# Designing a minibinder against a Saccharothrix metal binding domain-containing protein

The target is a metal binding domain-containing protein from Saccharothrix, possibly one domain of the full protein.

Target sequence: MATPVEQQYVDPEVSRRKFDRQVADYRALERDYQAKGWFLVDATFPEVFVVMAARQISPPALVTGVLIDYTNYDVRPPSVRLADPFTREPYRTGQLPTTLMQSTGKIHSPSPGGPPVMEVQELMQGYSPDSLPFLCLPGVREYHDHPGHSGNAWELHRATGAGALVRLLDVIHTYGVAPLGLRVELNPRVSLAPGVPPQ

Starting binder sequence: DDVEEFIDELLEELGVDSPGFAAVLRARIREALSGDDDSDVSIRVNATKPERLIYFLSDETLEEVARDDPAARRRFRRIRRALR

All structures and binding outcomes here are computed predictions, not measurements.

## The binder's strand, loops and C-terminal helix

The first variant, R44T/Y55F, appears beneficial to predicted binding and becomes the parent, the design that further substitutions build on. On the binder's strand, Arg44 forms a salt bridge with target Glu185, whereas Thr44 pairs its backbone with that of target Arg183. In the following loop, Tyr55 hydrogen-bonds to target Leu62 and Asp84 and rests against Pro85 and Phe86. Phe55 instead lies against target Ile57, Pro59 and Ala61, a nonpolar patch that plausibly suits a ring without a hydroxyl. The whole binder shifts too, and neither substitution can be credited alone.

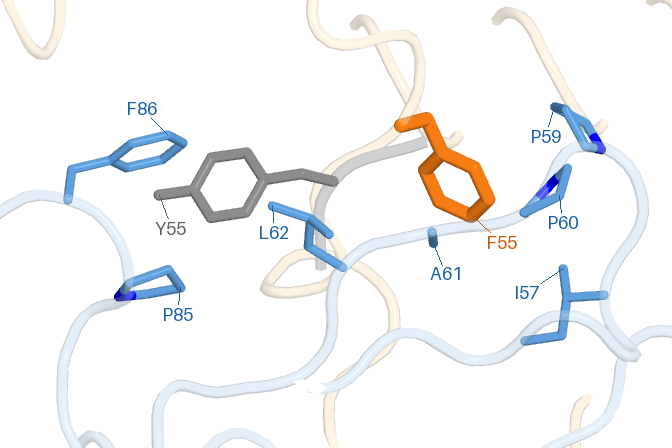
Y55F, with the old side chain in gray, the new one in orange and target residues, including Ile57, Pro59, Ala61 and Phe86, in blue. Only one of the repeated predictions is pictured each time, with dashes for its possible hydrogen bonds; some don't hold up in repeat predictions, and the text doesn't count them.

L33I/L83V is a large predicted loss for binding. Binder position 33, in the second helix, only grazes target Leu186 with either side chain. In the binder's C-terminal helix, Leu83 nestles among target Phe39, Ala53, Arg55 and Pro60. Val83 keeps Phe39 and Pro60 and makes a backbone hydrogen bond to Arg55, but no longer reaches Ala53. Valine may be too short here, although the paired substitution could contribute. The parent stays.

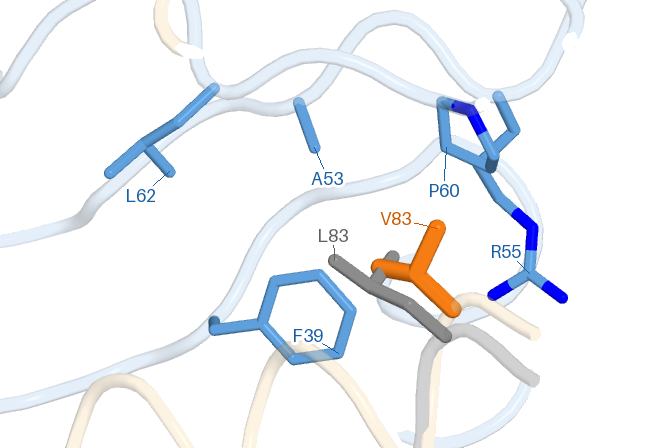
L83V beside target Phe39, Ala53, Arg55 and Pro60.

Per the model, S39A/F55H probably impairs recognition of the target, so it is dropped. Binder loop residue Ser39 touches target Leu186, while Ala39 finds no lasting partner. His55 leaves the patch that Phe55 occupies for target Phe86 and the Leu62 backbone, and binder Thr48, Lys49 and Arg52 lose contacts. The more polar histidine may suit the patch less well, but its effect is not isolated.

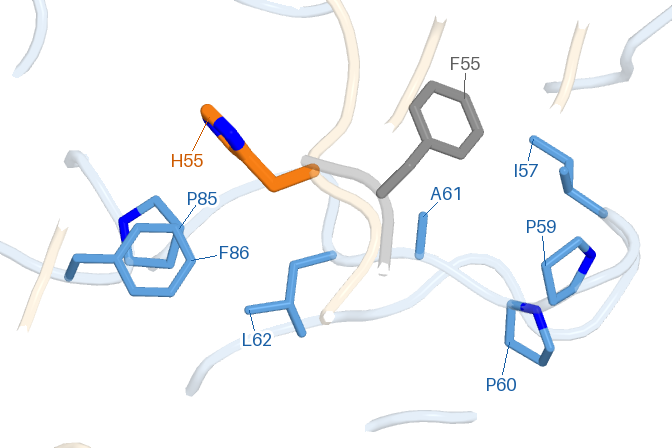
F55H with target Ile57, Pro59, Ala61, Leu62 and Phe86.

## Around target Glu185

Carrying S42N, the binder forms a predicted interaction that roughly matches that of the parent, which is retained. Both serine and asparagine pair with the backbone of target Glu185, and Asn42 adds some packing against that residue. Strand pairing uses main-chain atoms, which probably explains the tolerance.

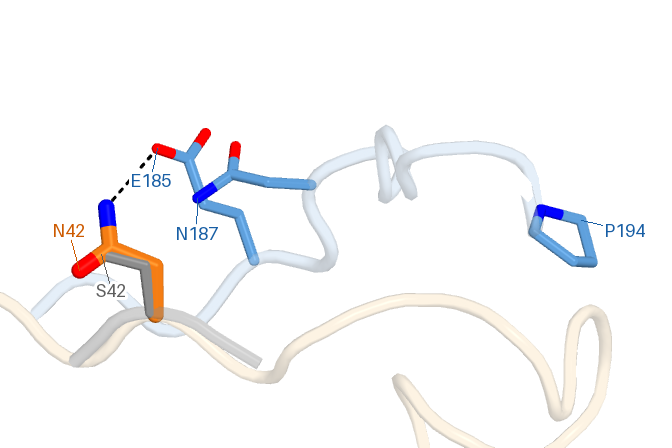
S42N near target Glu185, Asn187 and Pro194.

D40Q/A47V appears detrimental to predicted binding and is not kept. These positions lie in the loops flanking the binder's strand. Asp40 pairs with the backbone of target Asn187 and forms a salt bridge with Arg189. Neutral Gln40 gives up that bridge, lies along target Glu185 to Asn187 and pairs with Leu186 instead. Val47 meets target Leu180 more fully than alanine does, but the extra packing apparently fails to offset the other changes.

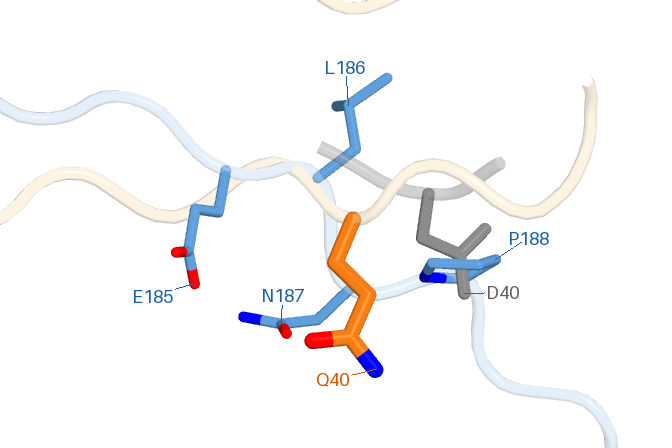
D40Q with target Glu185 to Pro188, the old binder superimposed on the new pose.

## The Phe39 pocket and the strand's surroundings

L83I is a large loss for modelled binding and is discarded. Like leucine, binder Ile83 touches target Phe39, Ala53 and Pro60, but a backbone hydrogen bond replaces the packing against Arg55. Farther away, binder Asp40 loses its bridge to target Arg189, and binder Leu57 parts from target Phe86. Since the two side chains are isomers, shape is the likely cause: isoleucine branches closer to the backbone and may seat the helix differently.

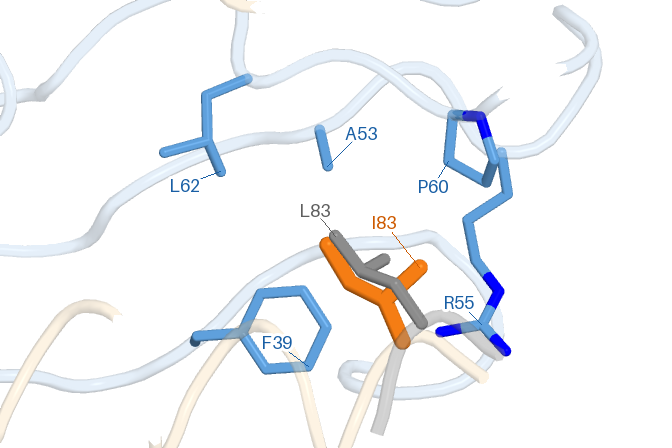
L83I among target Phe39, Ala53, Arg55 and Pro60.

Per the model, I43K/T48S probably impairs recognition severely, and the parent stands. Binder strand residue Ile43 rests on target Val184, and binder loop residue Thr48 on target Thr99. Neither replacement holds a steady contact, and the binder shifts, losing the backbone bond between its Asp40 and target Asn187. Putting a charge at a hydrophobic contact is a plausible cause, though the methyl group lost at position 48 may also matter.

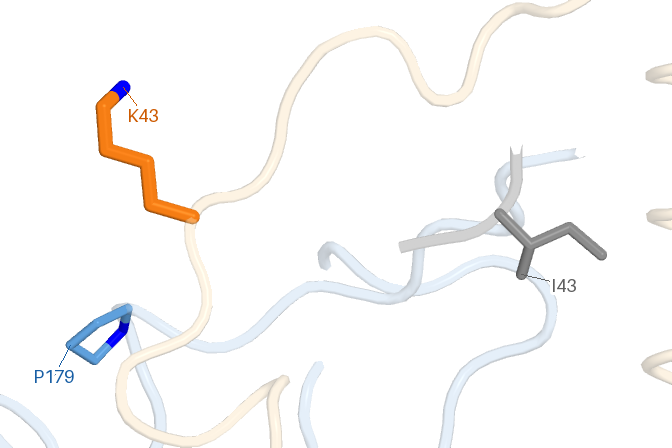
I43K with target Pro179, the old binder superimposed on the new pose.

With S39E, the binder is expected to hold the target about as well as the parent does, and the substitution is not adopted. Where Ser39 packs against target Leu186, Glu39 only brushes Leu186 and Asn187. Binder Asp40 loses its salt bridge, but binder Val41 picks up Leu186, and binder Arg28 and Thr48 gain hydrogen bonds. These changes may cancel out.

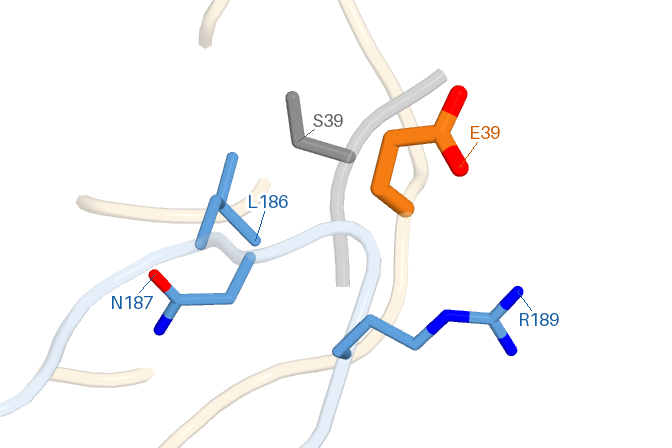
S39E near target Leu186, Asn187 and Arg189.

L14Q/L83I appears harmful to computed binding and is set aside. Position 14, in the binder's first helix, has no lasting target contact before or after. Ile83 again keeps target Phe39, Ala53 and Pro60 while losing the packing against Arg55, consistent with a preference for leucine. The contacts do not explain why this loss is milder than with L83I alone.

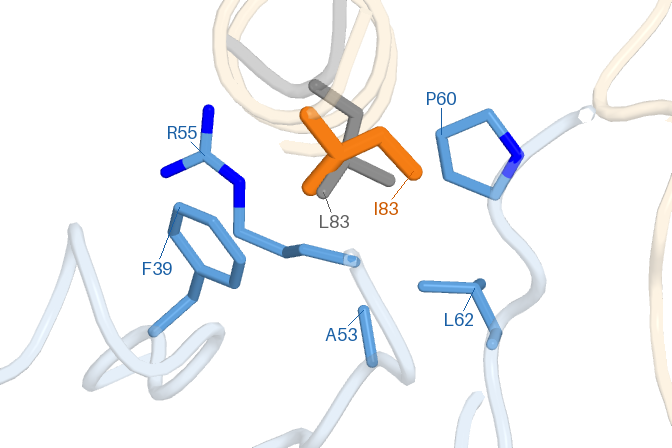
L83I with target Phe39, Ala53, Arg55, Pro60 and Leu62.

## The target surface around Pro59, Leu62 and Phe86

L57M/F76H is a large predicted loss, so the parent remains. Binder loop residue Leu57 covers target Leu62 and Phe86, while Phe76, from the binder's C-terminal helix, meets both of these plus Val51 and Pro85. Neither Met57 nor His76 stays in contact, and binder Val65 also lets go of Phe86. A flexible chain and a smaller, polar ring together seem to unravel this hydrophobic cluster.

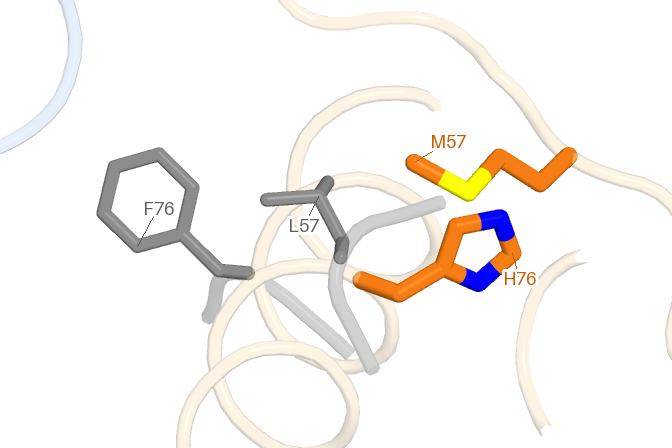
L57M and F76H, the old binder superimposed on the new pose, with no target residue close enough to be drawn.

Per the model, R28I/F55I probably weakens recognition greatly, and it is rejected. In the parent, Arg28 of the second helix hydrogen-bonds to the backbone of target Ser58 and leans on Val184, while binder Phe55 covers target Ile57, Pro59 and Ala61. The variant cannot be placed reliably on the target, so its contacts are unknown. Isoleucine offers neither a side-chain hydrogen bond nor a flat ring, and either absence could be responsible.

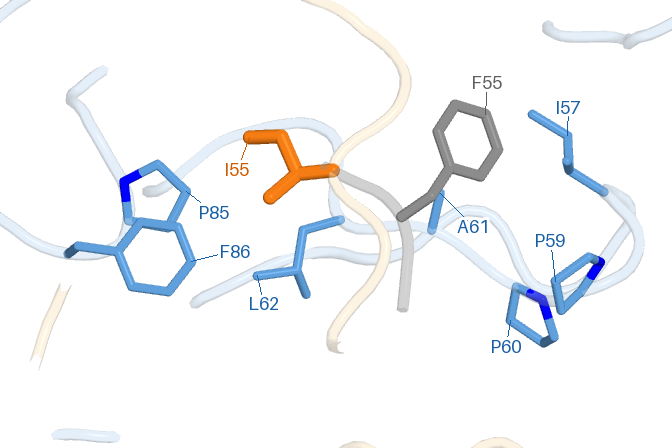
F55I with target Ile57, Pro59, Ala61, Leu62 and Phe86.

## The strand region and the C-terminal helix

Carrying S42T/R75A, the binder has a modelled interaction on a par with the parent's, and neither substitution is carried forward. Thr42 preserves the backbone pairing with target Glu185 and adds a hydrogen bond to Asn187. In the binder's helix, Ala75 gives up most of arginine's contact with target Val41, but also removes a positive charge near target Arg88, perhaps an even trade. The binder's Asp40 salt bridge again disappears without a clear penalty.

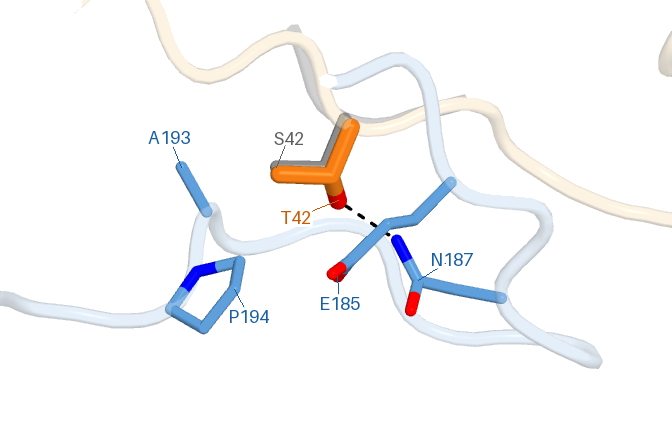
S42T near target Glu185, Asn187, Ala193 and Pro194.

D36V/L83Q appears strongly detrimental to predicted binding and is dropped. In the parent, loop residue Asp36 touches target Leu186, and binder Leu83 fills the pocket at target Phe39. No trustworthy arrangement emerges for the variant. A polar amide in that largely nonpolar pocket is a likely liability, although D36V may share the blame.

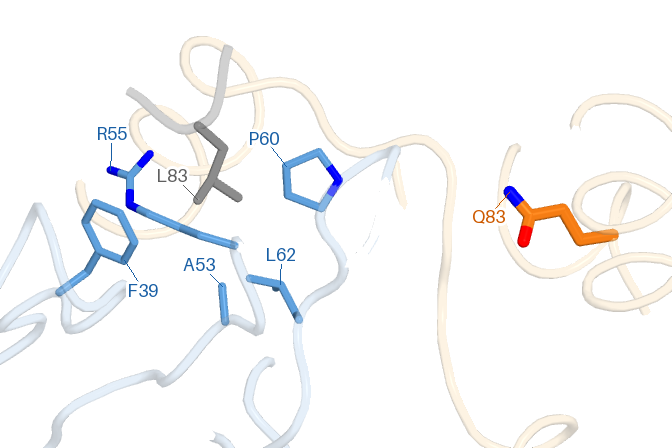
L83Q with target Phe39, Ala53, Arg55 and Pro60, the variant superimposed on the parent's pose.

## Backbone pairing in the loop and strand

I54L is a large loss for computed binding, and the parent is kept. Either residue in this binder loop pairs with the backbone of target Leu62 and packs against Leu62, Pro85 and Phe86. Nearby, however, binder Leu57 loses target Phe86. The altered branching may disturb the cluster, but the contacts hardly account for so large an effect.

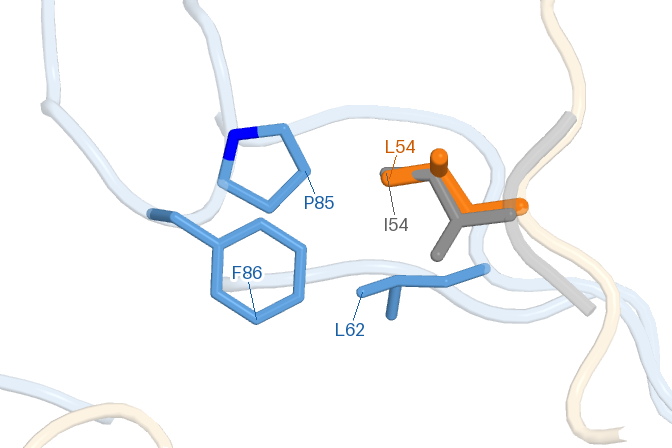
I54L against target Leu62, Pro85 and Phe86.

Per the model, N46H probably enhances recognition of the target, and this variant replaces the parent. On the binder's strand, Asn46 hydrogen-bonds to the backbones of target Pro179 and Gly181. His46 instead pairs with the backbone of target Arg183, packs against it and hydrogen-bonds to both Arg183 and Glu185. The pairing slides two residues along the target, so binder Thr44, Ser42 and Asp40 now face target Glu185, Asn187 and Arg189, respectively. Binder Glu13 gains a salt bridge to Arg189, while some packing against target Leu182, Val184 and Leu186 is lost. Histidine's ring can donate and accept hydrogen bonds while offering a flat surface, which may favor this new register.

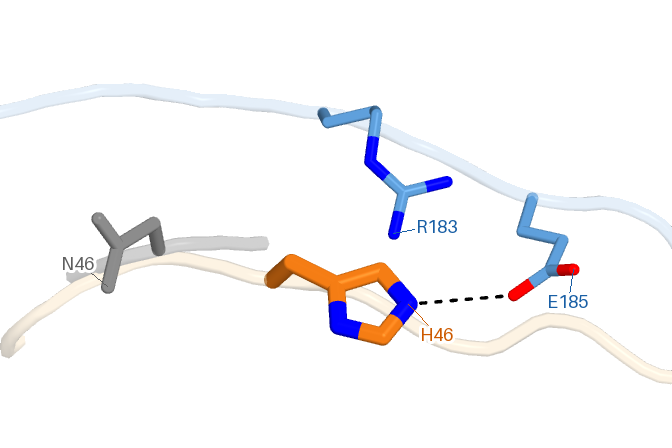
N46H with target Arg183 and Glu185, the old binder superimposed on the new pose.

## The whole interface

The best design carries R44T/N46H/Y55F. Its interface is confidently modelled, and its predicted binding is far better than that of the starting design.

Final binder sequence: DDVEEFIDELLEELGVDSPGFAAVLRARIREALSGDDDSDVSITVHATKPERLIFFLSDETLEEVARDDPAARRRFRRIRRALR

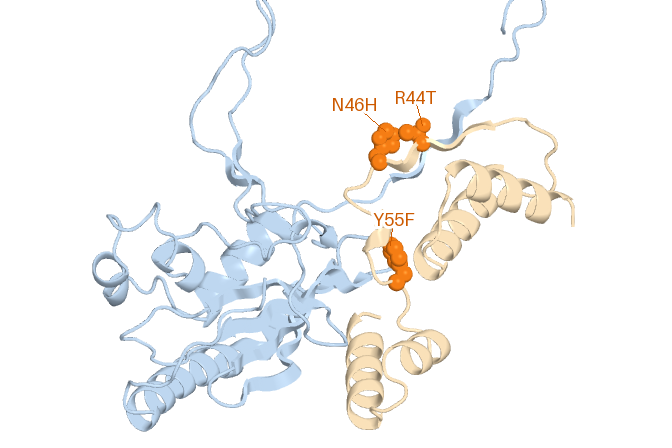
The final complex, with the target in pale blue, the binder in pale orange and side chains that differ from the start as orange spheres.

The predictions favor a binder that combines strand pairing with closely fitted hydrophobic packing. Along target Arg183 to Arg189, they favor binder His46, with Thr44 and a small polar residue at 42. On the nonpolar surfaces, they favor binder Phe55 over target Ile57, Pro59 and Ala61, binder Ile54, Leu57 and Phe76 around target Leu62 and Phe86, and binder Leu83 beside target Phe39. The binder's hydrogen-bonding Arg28, acidic Asp40 and hydrophobic Ile43 also look worth keeping. The preferences at 46, 54 and 83 rest on single substitutions, whereas those inferred from pairs are less certain.

Binder positions 39, 42 and 75 tolerate some change. The predictions argue against polar or charged residues at the hydrophobic contacts, and against treating leucine and isoleucine as interchangeable: position 54 favors isoleucine, and position 83 favors leucine.